What makes a nanobody fit the DUF1700 domain-containing protein of Streptococcus equi: a design run, step by step

The target is the DUF1700 domain-containing protein from Streptococcus equi, and the binder is a nanobody, each numbered sequentially along its chain.

Target sequence: MTKQDFLDKLKQQINHLPQKDYQEIIDHFTEYFDEAGPDHEQAILKELGNPEDIAKELLKALDLPEKNRRR
Starting nanobody, the first parent: QVQLVESGGGLVQAGGSLRLSCTASGRTSGIFYMAWFRQAPGKEREFLATVRWRSGRTYYMDSVKGRFTISRDKGKNTVYLQMDSLKPEDTAVYYCTALELDPGIERYWGQGTQVTVSS

Here is the predicted structure of the unmutated complex.
């Protein structure tokens, strides 16, 4: 798996979000890879794991303020 | 790992103001947003406001919109909550939280700071 493969799969999982949320998430991971540089790409991909699992956890975490608000 | 320390709580009269601070330390490069919650005695913890760390975009609960302002200083790894027009109902322990997205998704909480608003 490459950086681009990871980002492409992540985009597919979150493309239903409002554009600003979508872009902030993609920018976050893009900067994570860019700051580490190409020599660390495979280590980052191994640490992050499956982009679909990341998306599930992220969507749960982003709901926290709304869930708490509704209580 | 990220550690969060709140400060700025205290006793204030109704109508007064306080500014809370929360400083993040440790590995902070993975933080996606920071937020403020509060918990009054015998009540559930309540979300108040959040700020996206890179963009600065904010979101507020209706109950505090217009009275509370969240902001951040990335250089100091600090998020602020400016609280104006305080009411006795705002009396609570105020908690800072951060959501980290890398290297893995993790949420961190501060120890809390007490805010007491007297009439």

All structures and binding outcomes here are computed; none has been measured.

The first step makes S29F/G30R/R54I. Ser29 and Gly30 sit in CDR1, where Ser29 only grazes the target's His28 and Gly30 hydrogen-bonds to it through its own backbone. Arg54, in CDR2, packs against the target's Glu31 and forms a salt bridge with it. The result is a predicted loss, so the parent stays. The model can't place the variant reliably, which leaves its new contacts unknown. One likely contributor is R54I, since isoleucine has no charge to offer Glu31, but the three substitutions can't be separated.

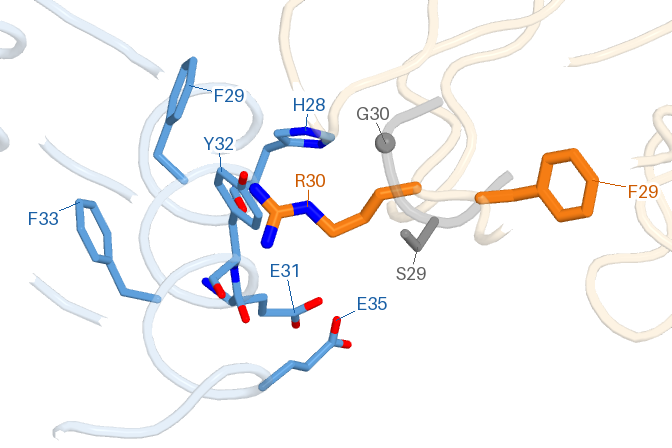
S29F and G30R laid onto the parent's pose, near the target's His28, Glu31 and Tyr32, with the old side chains in gray, the new ones in orange and the target's residues in blue. Throughout, dashed lines are the polar contacts of just the one model drawn; only those that persist from model to model count as bonds in the text.

Next comes F32L/Y59W/L99V. Phe32 in CDR1 packs on the target's Glu24, Ile25, His28 and Leu62. Tyr59 in CDR2 makes only slight contact with the target's Arg69, and Leu99 in CDR3 packs on Ala61. Together the changes bring a large predicted loss, and the parent is kept. Again there is no trustworthy placement to read. Replacing Phe32 with a smaller, non-aromatic leucine may give up some of that broad packing, though the other two substitutions could be just as responsible.

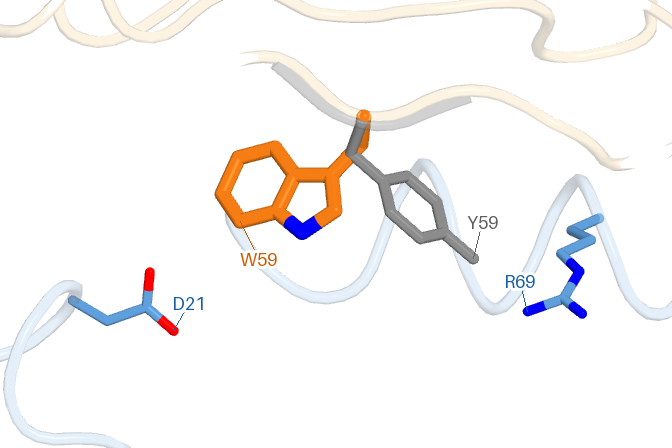
Y59W laid onto the parent's pose, beside the target's Asp21 and Arg69.

The third step is G30S/L99F/R107I, still on the starting design. It touches Gly30 and its backbone hydrogen bond to His28, Leu99 on Ala61, and Arg107 at the end of CDR3. The Arg107 side chain hydrogen-bonds to the backbone of the target's Ala61 and packs on Leu64. This combination is a large predicted loss and isn't carried forward. The variant's pose is too uncertain to show what replaces those contacts. Phenylalanine is much bulkier than leucine and may fit poorly at position 99, but nothing here isolates it.

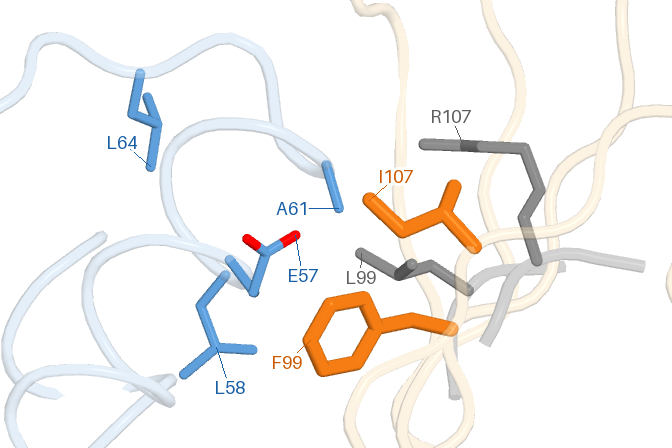
L99F and R107I, near the target's Glu57, Leu58, Ala61 and Leu64.

S29H/R57Q/L99F follows. Ser29 and Leu99 have the modest contacts already described. Arg57, in CDR2, does more: it packs on the target's Lys20 and forms salt bridges with Asp21 and Glu24. A large predicted loss results, and the parent is unchanged. No dependable binding pose comes out of the model. Glutamine is polar but uncharged, so it can't replace the salt bridges to two acidic residues, which is a plausible part of the problem in this three-way change.

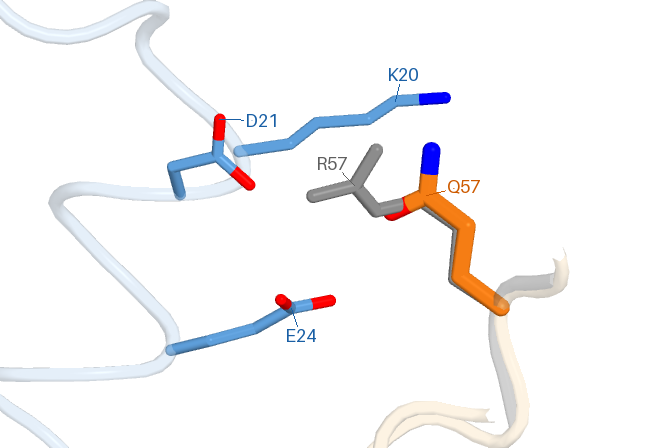
R57Q laid onto the parent's pose, facing the target's Lys20, Asp21 and Glu24.

The fifth step is a single substitution, R107Q. As before, Arg107 hydrogen-bonds to the backbone of the target's Ala61 and packs on Leu64. This time there is a large predicted gain, and the R107Q design becomes the parent. Gln107 still packs on Leu64 but no longer makes the hydrogen bond, so the contact list alone would not foretell an improvement. A reasonable inference is charge: this end of the target carries Lys67 and several arginines, and removing a positive charge from the binder should ease repulsion.

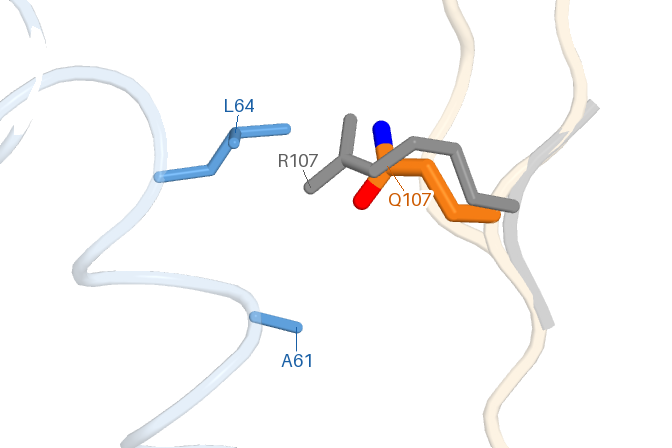
R107Q, beside the target's Ala61 and Leu64.

On this new parent, F32Y/P103V/I105Y changes one CDR1 residue and two in CDR3. Phe32 packs on the target's Glu24, Ile25, His28 and Leu62; Pro103 packs on Glu47; Ile105 packs on Ile54, Glu57 and Leu58. The outcome is a large predicted loss, and the parent stands. The variant has no reliably modelled interface. Two of the substitutions bring a polar hydroxyl group to positions that pack largely on greasy side chains, which may cost something, but the individual effects remain hidden.

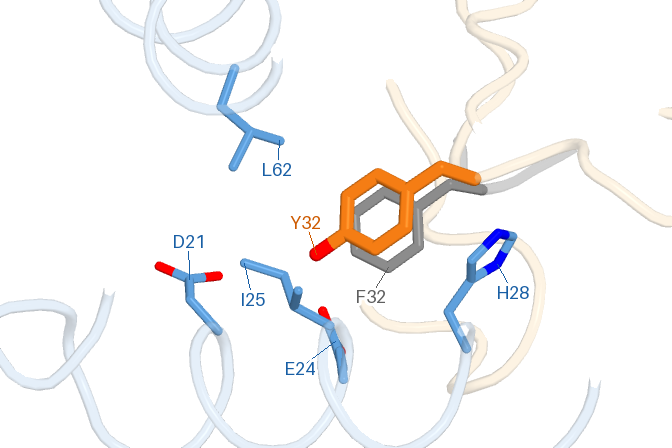
F32Y, among the target's Asp21, Glu24, Ile25, His28 and Leu62.

R57L then tests position 57 by itself. Arg57 packs on the target's Lys20 and holds salt bridges with Asp21 and Glu24. The swap gives a large predicted loss, and Arg57 remains in the parent. Here the new contacts can be read: Leu57 still packs on Lys20, but both salt bridges are gone. Leucine keeps some bulk and loses the positive charge, so the charge is probably what matters opposite these two acids.

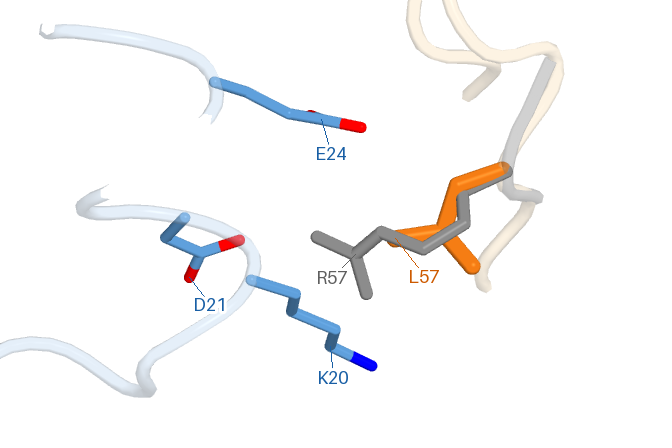
R57L, facing the target's Lys20, Asp21 and Glu24.

The next step is a set of four, Y33K/R52S/R54S/D102E. In the parent, Tyr33 of CDR1 packs on the target's Leu62, and its side chain hydrogen-bonds to the backbone of Ala61. Arg52 of CDR2 pairs with Asp21 and Glu24, and Arg54 pairs with Glu31. Asp102 of CDR3 hydrogen-bonds to His28 and packs on Tyr32. The set carries a large predicted loss and is dropped. Its placement on the target is unresolved. Losing two arginines that face acidic residues is a likely cause, although Y33K and D102E may also contribute.

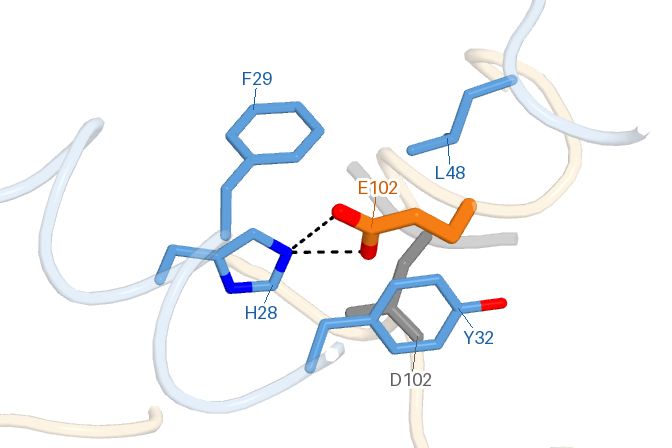
D102E, near the target's His28, Phe29, Tyr32 and Leu48.

D102W examines position 102 alone. Asp102 hydrogen-bonds to the target's His28 and packs on Tyr32. The substitution produces a large predicted loss, leaving the parent as it was. Yet Trp102 is modelled as keeping the hydrogen bond to His28 and packing on both His28 and Tyr32. Those contacts don't explain the drop; tryptophan's sheer size may carry a cost that a contact list doesn't show.

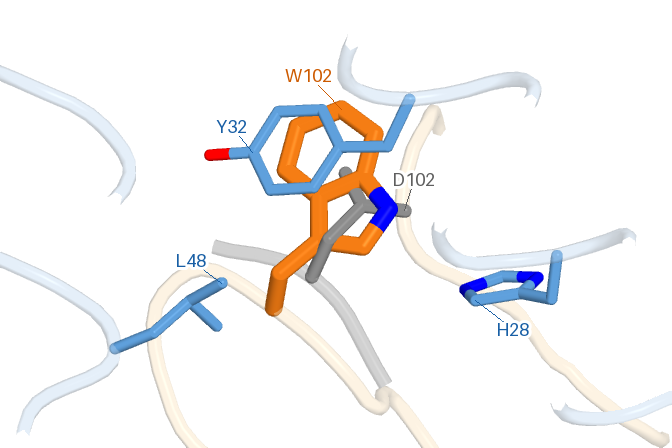
D102W, against the target's His28, Tyr32 and Leu48.

S55R/Y59R/L101E/D102N comes next. Ser55 in CDR2 hydrogen-bonds to the target's Glu24 and packs on it. Tyr59 now hydrogen-bonds to Arg69 and packs there. Leu101 in CDR3 packs on His28, Phe29 and Leu58, while Asp102 has its usual contacts with His28 and Tyr32. The four together give a large predicted loss, and the parent holds. The modelled pose is not dependable. L101E puts a negative charge where a greasy side chain had packed against Phe29 and Leu58, a probable penalty, though not one this step isolates.

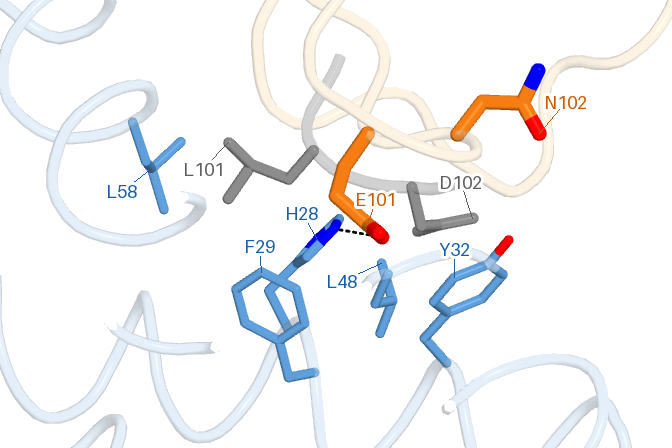
L101E and D102N, near the target's His28, Phe29, Tyr32, Leu48 and Leu58.

R57S returns to Arg57, with its packing on the target's Lys20 and its salt bridges to Asp21 and Glu24. This is a predicted loss, less severe than that of R57L, and the parent keeps its arginine. Ser57 packs on Lys20 and gains a hydrogen bond to it, but reaches neither acid. Once more, the missing positive charge is the simplest explanation.

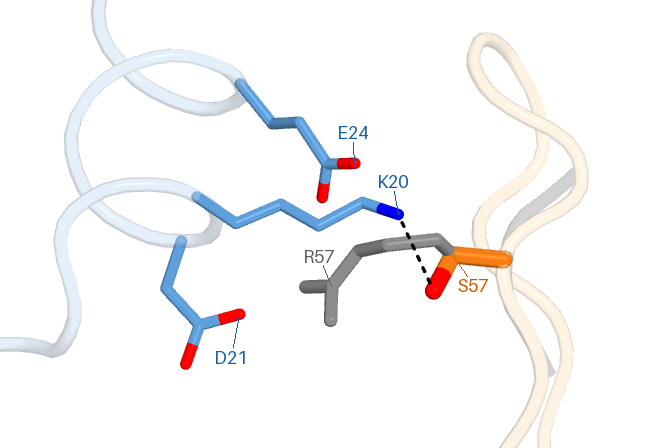
R57S, beside the target's Lys20, Asp21 and Glu24.

With R27Y the change moves to the start of CDR1, where Arg27 has only slight contact with the target's Tyr32. The model returns a predicted loss, and the substitution is not kept. Tyr27 touches Tyr32 just as lightly as Arg27 did, so the direct contacts offer no explanation. Removing a positive charge near a target face rich in acids might matter, but that is only a possibility.

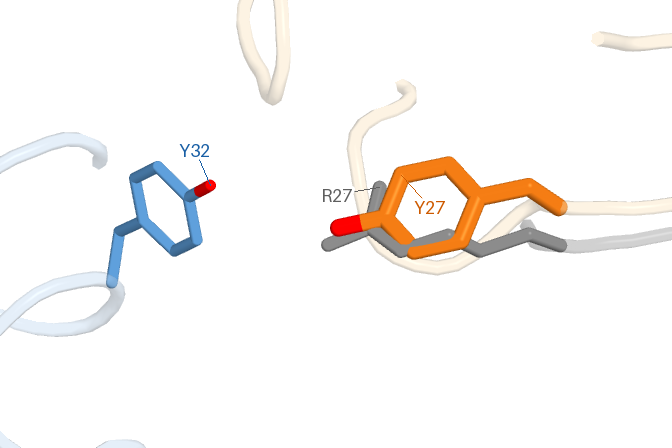
R27Y, near the target's Tyr32.

The following step combines G30D/F32Y/R57P/D102I. In this parent Gly30 only brushes the target's His28. Phe32 has its broad packing on Glu24, Ile25, His28 and Leu62, Arg57 its salt bridges with Asp21 and Glu24, and Asp102 its hydrogen bond to His28. The combination is a large predicted loss, and the parent carries on unchanged. The model doesn't settle on a credible pose. R57P again removes the charge facing Asp21 and Glu24, which fits the single substitutions at that position, but the other three changes cloud the picture.

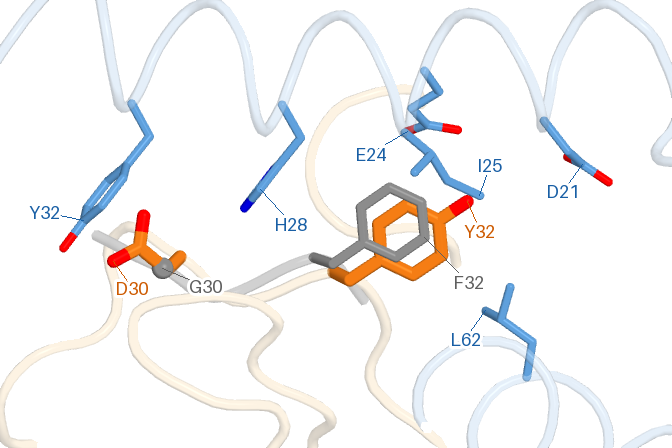
G30D and F32Y, around the target's Asp21, Glu24, Ile25, His28, Tyr32 and Leu62.

G30L/Y33E/I105L/Q107R is another set of four, and it puts arginine back at position 107. Tyr33 hydrogen-bonds to the backbone of the target's Ala61 and packs on Leu62, Ile105 packs on Ile54, Glu57 and Leu58, and Gln107 packs on Leu64. A large predicted loss follows, so none of the four is adopted. The binder shifts on the target. Leu30 packs on His28 and Tyr32, and Arg27 gains a salt bridge with Glu47, but Glu33 and Arg107 hold no steady contact, Leu105 loses Ile54, and Asp102 loses its hydrogen bond to His28. A charged glutamate is likely a poor replacement for a tyrosine that packed on Leu62, but the blame may be shared.

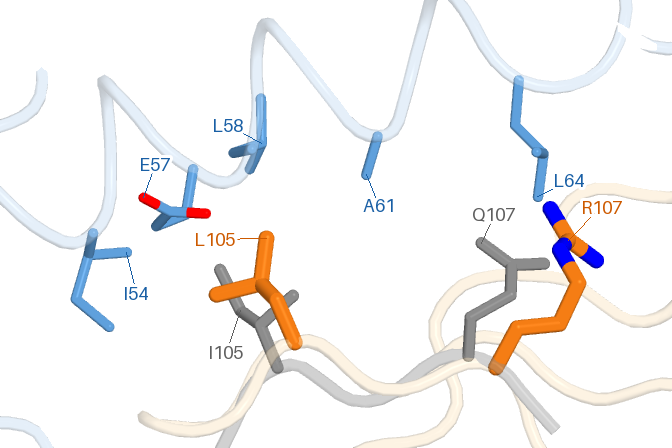
I105L and Q107R, near the target's Ile54, Glu57, Leu58, Ala61 and Leu64.

Then R52H/Y59Q/L99I/I105N. Arg52 makes salt bridges with the target's Asp21 and Glu24, Tyr59 hydrogen-bonds to Arg69, Leu99 packs on Ala61, and Ile105 packs on Ile54, Glu57 and Leu58. The set shows a large predicted loss, and the parent remains. How the variant would sit is unclear from the model. I105N places a polar side chain against Ile54 and Leu58, which may weaken greasy packing, but no single substitution can be held responsible.

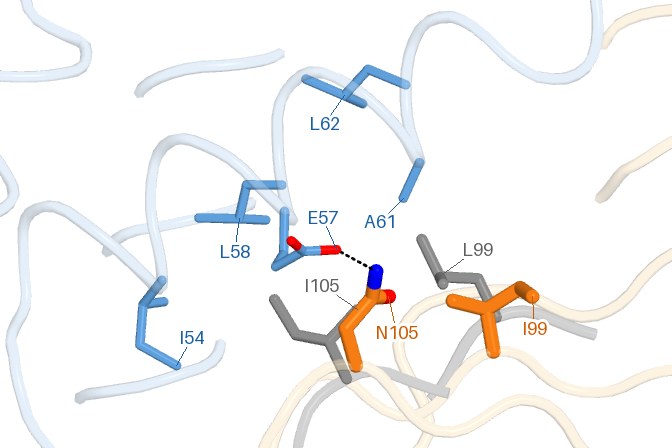
L99I and I105N, near the target's Ile54, Glu57, Leu58, Ala61 and Leu62.

E100Q/D102T/Q107E works entirely within CDR3. Glu100 has no steady contact with the target, Asp102 hydrogen-bonds to His28 and packs on Tyr32, and Gln107 packs on Leu64. The trio yields a predicted gain and becomes the parent. Thr102 keeps the hydrogen bond to His28 and packs on Phe29, Tyr32 and Leu48. Gln100 still has no steady contact, and neither does Glu107. Gly30 regains its backbone hydrogen bond to His28, while Tyr33 loses its bond to the backbone of Ala61. Glu107 may benefit from a general attraction to the target's positively charged end, in line with R107Q, but the three shares of the gain are unknown.

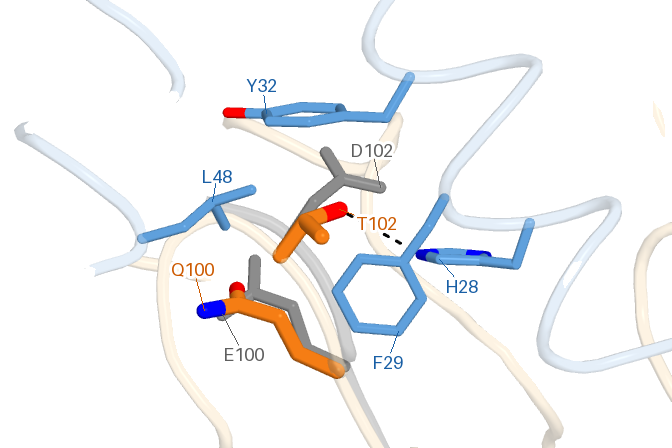
E100Q and D102T, near the target's His28, Phe29, Tyr32 and Leu48.

Y33L/S55N/L99I/I105V is made on that parent. Tyr33 now packs only on the target's Leu62, Ser55 hydrogen-bonds to Glu24 and packs on it, Leu99 packs on Ala61, and Ile105 packs on Glu57 and Leu58. The computed result is a predicted gain, and all four are carried forward. Leu33 packs on both Leu62 and Leu64, Asn55 and Val105 keep the contacts of the residues they replace, and Ile99 moves its packing to Leu62. In the framework, Arg45 gains a side-chain hydrogen bond to the backbone of Lys67, and Phe47 a backbone hydrogen bond to Asn68. Greasy leucine suits the leucines around position 33, a likely but unisolated contribution.

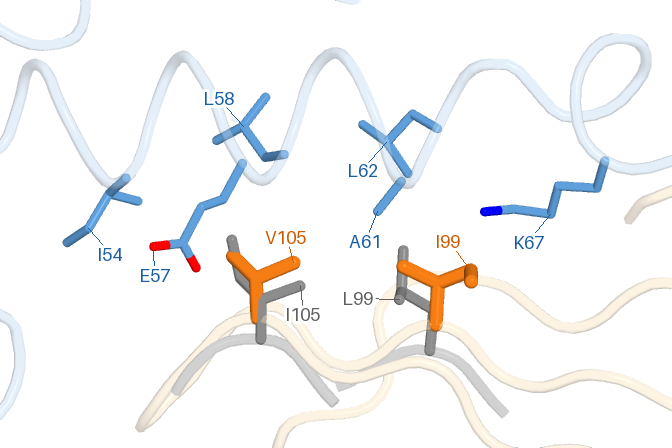
L99I and I105V, near the target's Ile54, Glu57, Leu58, Ala61, Leu62 and Lys67.

This last parent is the best design of the run, with a large predicted gain over the starting nanobody.

Final nanobody: QVQLVESGGGLVQAGGSLRLSCTASGRTSGIFLMAWFRQAPGKEREFLATVRWRNGRTYYMDSVKGRFTISRDKGKNTVYLQMDSLKPEDTAVYYCTAIQLTPGVEEYWGQGTQVTVSS

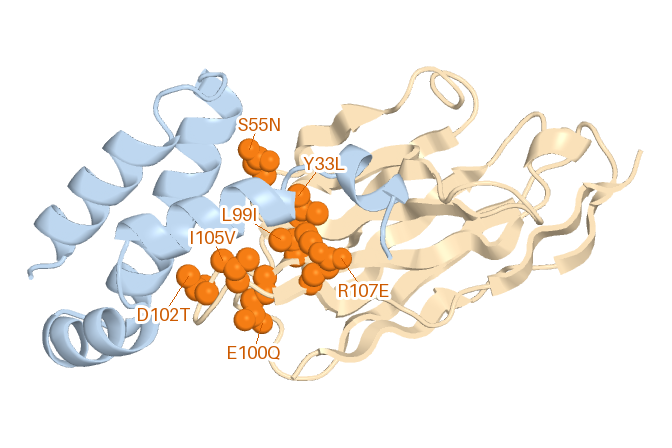
The whole final complex, with the target in pale blue, the binder in pale orange and the side chains that differ from the start as orange spheres.

What do the predictions favor against this target? First, positive charge in CDR2. Arg52 and Arg57 face the target's Asp21 and Glu24, and Arg54 faces Asp27 and Glu31. Position 57 has the clearest evidence, because leucine and serine each lose ground there on their own. The case for keeping Arg52 and Arg54 rests on combined substitutions. Beside them, a small polar residue at 55, serine or asparagine, can hydrogen-bond to Glu24.

Second, greasy side chains where the target is greasy. Phe32, Leu101 and a branched aliphatic residue at 105, isoleucine or valine, carry much of this packing, and polar or charged replacements there appear only in losing combinations. Leucine at 33 and isoleucine at 99 belong to the final set, though L99I also appears in a losing one, so its own effect is open.

Third, something modest at 102. Threonine hydrogen-bonds to the target's His28 and packs beside it, in a combination that gains, whereas tryptophan alone loses heavily despite similar contacts.

Finally, avoid positive charge at 107, near the target's Lys67 and its arginines. Replacing arginine with glutamine is a large predicted gain by itself, and in the final model Glu107 forms a salt bridge with Lys67. The broader lesson is to match charge to each end of the site, and not to judge a substitution by its number of contacts alone.